Interviewer: The target is the LysR substrate binding domain-containing protein from Micrococcus terreus.

Target sequence: MAAFHEAHPRVDLDFVAGSQDEICAQVLQGRLDLAVTYDLALPPGLQVTSLNAARPLLVLPADHRLADQEQVRLAEVIEEPMIVLDISPSRENTARIFRDAGLQPHVAFRTSDFEVTRSLVAKGLGYAILVQRPAGDLSYGGEPLAVKSSGEDVAPLGVIMVRNPQLRPSTAATALAAVVDRVARQDLWPG

Starting minibinder: VEVVYYVVKLRGRFYRFAIEIDEDDVDDLSLAIREVEEDGEPYLEVVVRRRGRPPEVRRARLR

Designer: All structures and binding changes here come from computational predictions for each variant, not from measurements.

Interviewer: After K9L, how well does the binder bind?

Designer: Probably better than before, so this becomes the incumbent. In the binder's first strand, Leu9 keeps lysine's backbone pairing with target Val36 and its contacts with Thr37 and Tyr38, and adds Pro89. That pocket seems to prefer a nonpolar side chain.

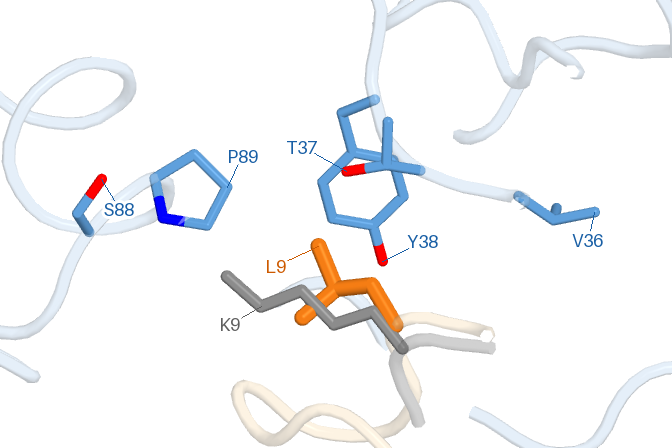
K9L beside target Val36, Thr37, Tyr38 and Pro89, with the old side chain gray, the new one orange and target residues blue. Dashes in these pictures mark polar contacts in a single prediction; the description keeps to bonds found in a majority of the models.

Interviewer: Rate E20P with E56D: helps, hurts, or neutral?

Designer: Neutral, by prediction, so neither is kept. Binder Pro20 trades glutamate's salt bridge and backbone pairing with target Arg10 for packing against Pro9, Arg10 and Val11. Binder Asp56 forms its own bridge to that arginine, perhaps compensating.

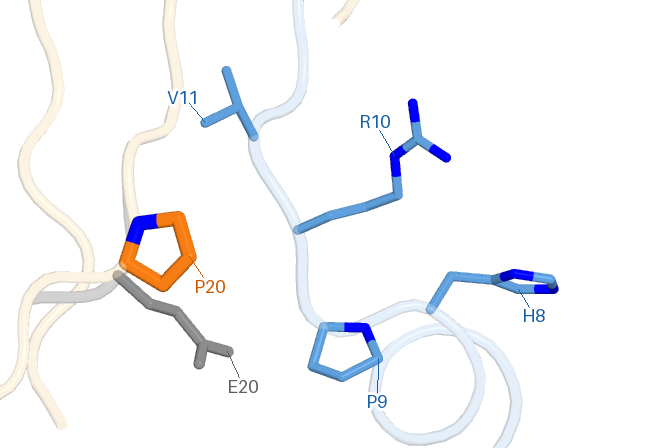
E20P beside target His8, Pro9, Arg10 and Val11.

Interviewer: What's the verdict on V8I, A18S, I21V and R58V?

Designer: Unfavorable: weaker predicted binding. The first three keep their contacts, while binder Val58, in the fifth strand, loses arginine's hydrogen bond to the backbone of target Val11. That may matter, but no mutation is isolated.

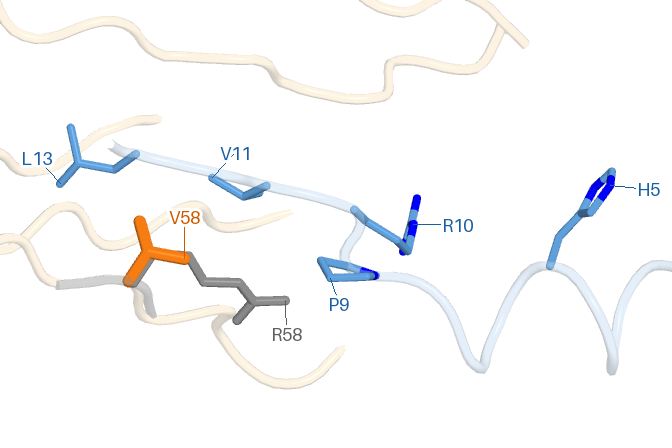
R58V beside target His5, Val11 and Leu13.

Interviewer: Tighter or looser after I21V and L44V?

Designer: Looser, the model says. Binder Val21 still meets target Ala172, and position 44 hardly reaches the target either way. Both mutations shrink nonpolar side chains, possibly loosening the packing, but the contacts give no clear explanation.

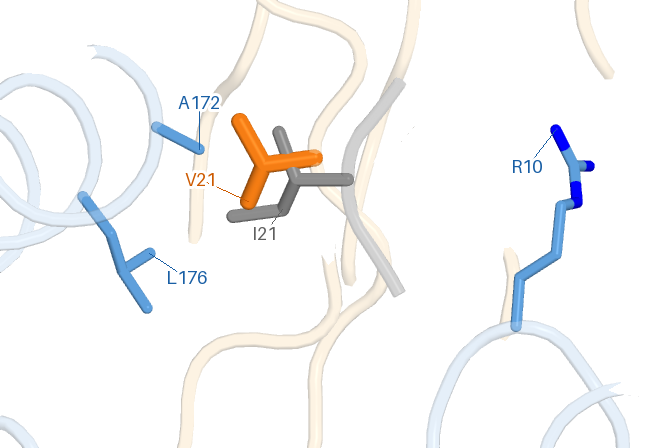
I21V beside target Arg10, Ala172 and Leu176.

Interviewer: How does it bind with Y6T and L10E?

Designer: Probably far less well, and the model finds no reliable placement. In the incumbent, Tyr6 rests on target Leu34, Leu176 and Val180, and binder Leu10 on target Pro190. Polar replacements plausibly suit these greasy surfaces poorly, though either could be responsible.

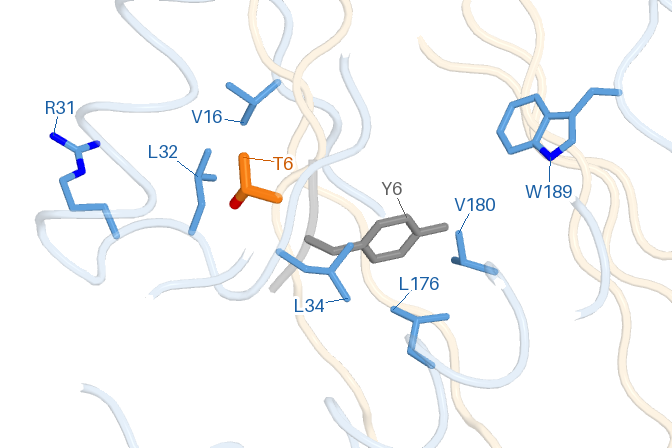
Y6T near target Leu34, Leu176 and Val180.

Interviewer: Does Y5D help, hurt, or do neither?

Designer: It hurts predicted binding. Binder Asp5 loses tyrosine's contact with target Leu32 and its backbone pairing with Leu34. It also brings negative charge near target Asp33, which may add to the cost.

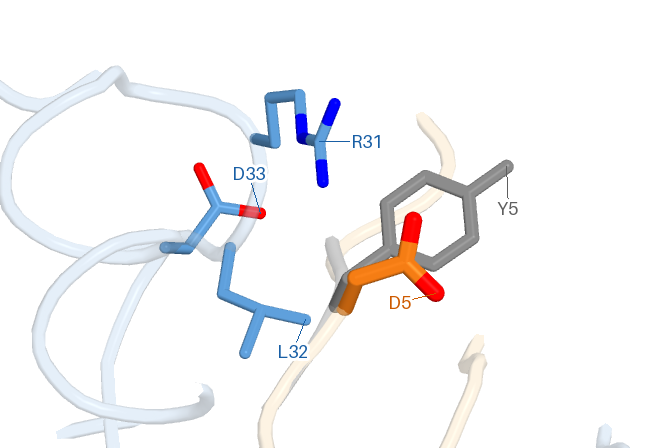
Y5D beside target Arg31, Leu32 and Asp33.

Interviewer: Your verdict on V8W, R11M and A60M?

Designer: Indifferent: no real change is predicted. Binder Trp8 exchanges target Trp189 for Val180, Val183 and Ala184. Loop residue Met11 keeps target Phe114 and escapes a like charge at target Arg118, while binder Met60 extends from target Leu13 to Asp14 and Phe15. The extra reach brings no net benefit, so the incumbent stays.

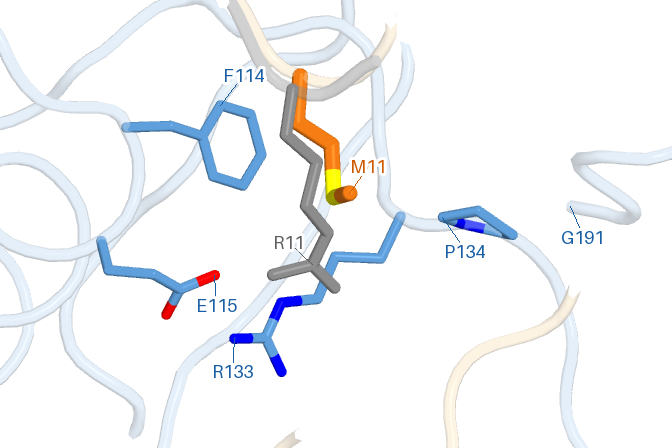
R11M beside target Phe114, Glu115 and Arg133.

Interviewer: Tighter or looser with V7A, L10V and A60V?

Designer: Tighter in the prediction, and all are carried forward. Binder Ala7 drops target Leu32 but keeps Ile23 and the backbone pairing with Leu34 and Val36. Binder Val10 loses steady contact with target Pro190, while binder Val60 adds target Asp14. Smaller side chains may let the first strand settle better, but the credit can't be divided.

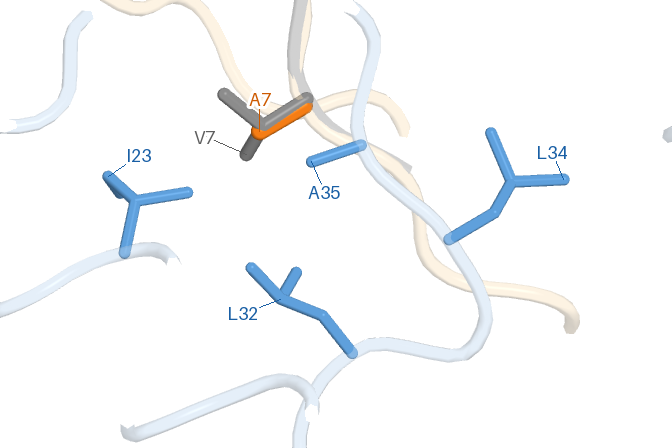
V7A beside target Ile23, Leu32 and Leu34.

Interviewer: How well does it bind after R11K, F14L, A18S and S30L?

Designer: Probably much less well, with no dependable pose. The incumbent's Phe14, in the second strand, sits among target Ser19, Gln20, Ile23 and Thr37, and its Arg11 forms a salt bridge with target Glu115. Binder Ala18 pairs through its backbone, and Ser30 is peripheral. Losing the aromatic ring is one plausible cause.

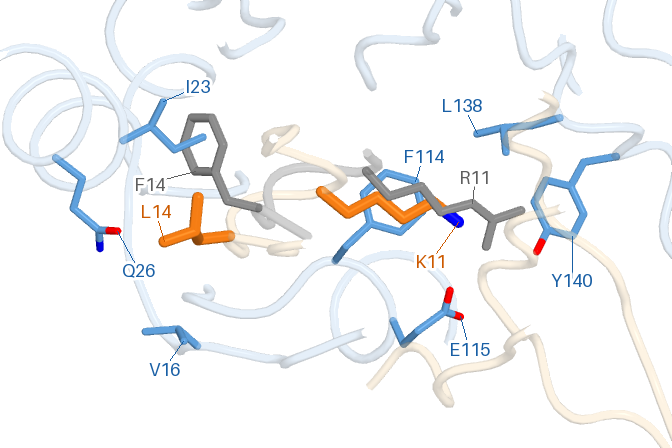
F14L and R11K near target Val16, Ile23, Phe114 and Glu115.

Interviewer: How do you rate Y6K?

Designer: It hurts badly in the model, which cannot place the binder with confidence. This mutation comes alone, so position 6 is clearly sensitive. The nonpolar patch of target Leu34, Leu176 and Val180 presumably cannot accommodate a charge.

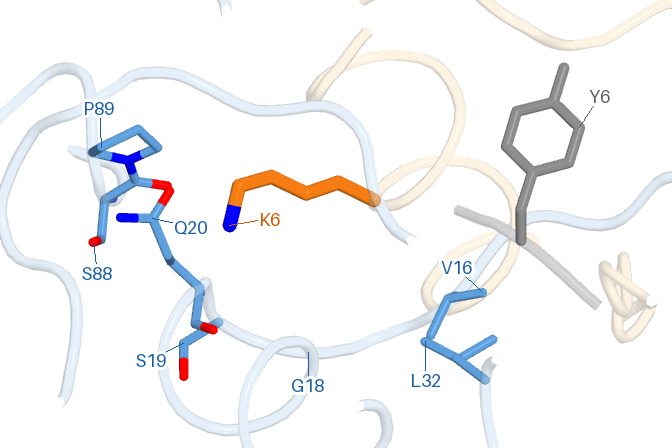
Y6K, laid onto the earlier design's pose, with target Val16, Gln20, Leu32 and Pro89.

Interviewer: What's the verdict on Y6L with E20P?

Designer: Favorable: stronger predicted binding, and a new incumbent. Binder Leu6 keeps target Leu34 and adds Ala35, though it loses Leu176 and Val180 here. Binder Pro20 again trades a salt bridge for packing along target Pro9 to Val11. Neither is isolated, but position 6 apparently needs nonpolar character more than a ring.

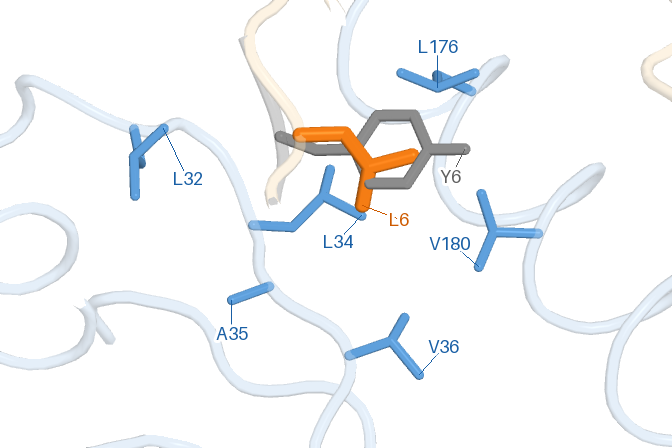
Y6L near target Leu34, Ala35, Leu176 and Val180.

Interviewer: Tighter or looser after V1S, F17V, S30G and E56D?

Designer: Tighter, by prediction, so these join the incumbent. Binder Ser1 and Val17 largely withdraw from target Pro9 and Leu13, respectively. Binder Gly30 stays marginal, and Asp56 keeps glutamate's contacts with target Arg10 and Val11. These changes don't explain the gain, although binder Arg11 now makes a backbone hydrogen bond with target Gly191.

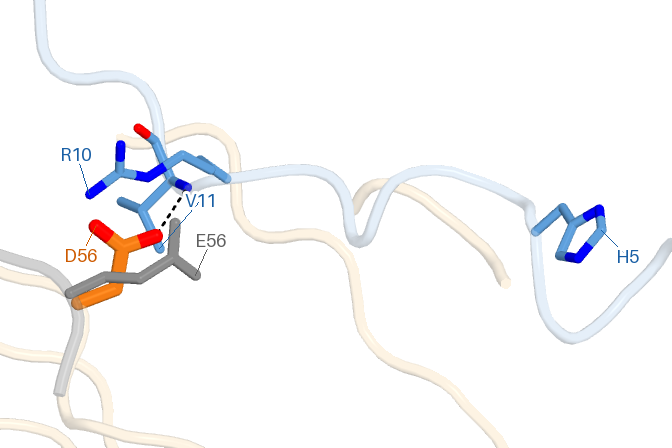
E56D beside target His5, Arg10 and Val11.

Interviewer: How does it bind after S1P, V3T, E23D and V47T?

Designer: Probably about as well as before, and none is kept. Binder positions 1 and 3 at most graze the target, and 23 and 47 make no lasting contact, so little is at stake.

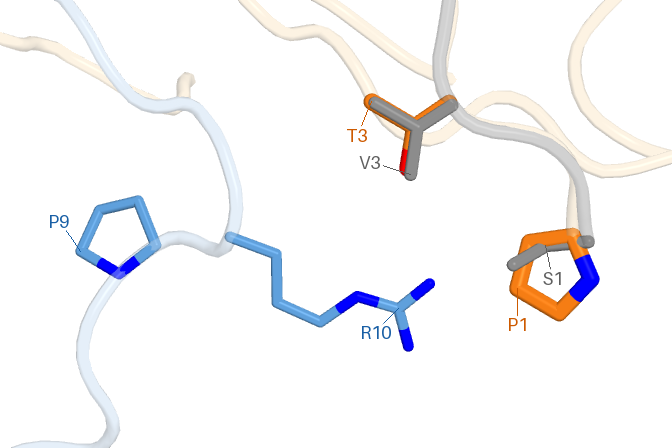
S1P and V3T near target Pro9 and Arg10.

Interviewer: Rate R34K: helps, hurts, or neutral?

Designer: Neutral in the model, leaving the incumbent unchanged. This third-strand binder position keeps its positive charge and only brushes target Pro190 with either side chain.

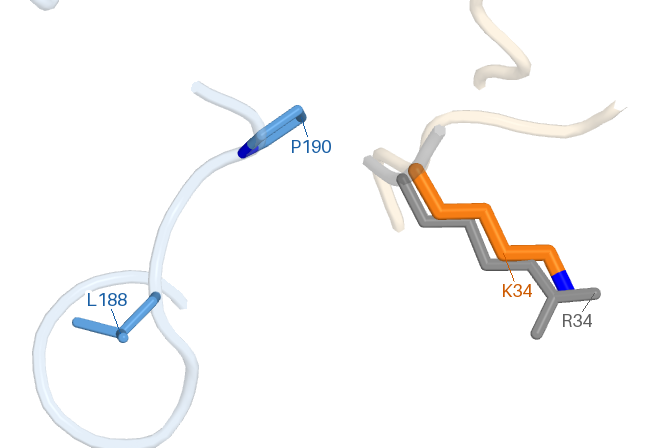
R34K near target Leu188 and Pro190.

Interviewer: And the verdict on L31N, I33V, E35S and R58T?

Designer: Unfavorable: far weaker predicted binding. In the third strand, binder Asn31 loses target Val179, Val33 loses target Pro190, and Ser35 loses the hydrogen bond to target Gly191. Binder Thr58 gives up target Leu13 and the hydrogen bond to Val11. The losses probably add up.

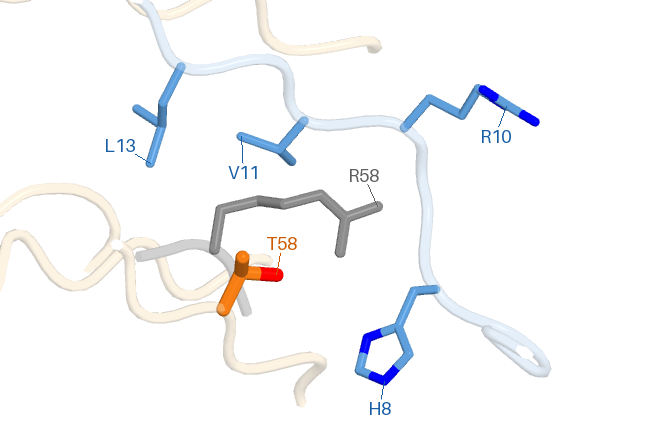
R58T near target His8, Arg10, Val11 and Leu13.

Interviewer: Tighter or looser with R16E and R58N?

Designer: Neither, really, according to the prediction, so the incumbent stands. Binder Glu16 keeps its backbone pairing with target Asp14 and its contact with Leu32. Binder Asn58 preserves the hydrogen bond to target Val11 that valine and threonine lose, suggesting that the bond matters more than the charge.

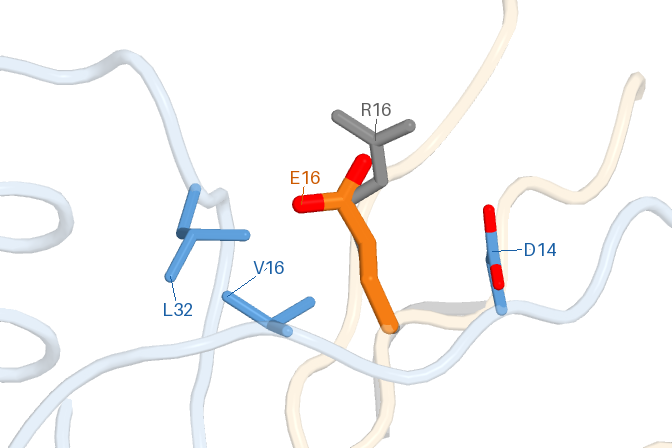
R16E beside target Asp14, Val16 and Leu32.

Interviewer: Which design is best overall?

Designer: The incumbent from trial 12, predicted to bind far better than the start, with a confidently modelled interface. It carries V1S, Y6L, V7A, K9L, L10V, F17V, E20P, S30G, E56D and A60V.

Final sequence: SEVVYLAVLVRGRFYRVAIPIDEDDVDDLGLAIREVEEDGEPYLEVVVRRRGRPPDVRRVRLR

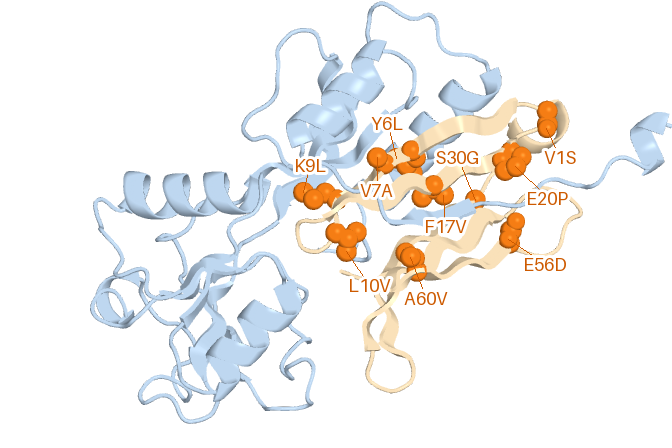
The final complex, with the target pale blue, the binder pale orange and side chains that differ from the start as orange spheres.

Interviewer: What does this target want from a binder?

Designer: The predictions favor backbone pairing along two target strands: binder positions 5, 7 and 9 with target Asp33 to Val36, and binder positions 14, 16 and 18 with target Asp12 to Val16.

On the binder's first strand, they favor tyrosine over aspartate at 5, a nonpolar residue at 6, and leucine over lysine at 9, with room for alanine at 7. On evidence from combined mutations, they also favor keeping Phe14, Ile21, Leu31 and Ile33 against their largely nonpolar partners, and a side chain at 58 that can hydrogen-bond to the backbone of target Val11. Proline at 20 is acceptable despite the lost salt bridge.

The models argue against a negative charge at 5, a positive charge at 6, and stripping several contacts from the third strand at once. Peripheral changes such as R34K offer little predicted gain.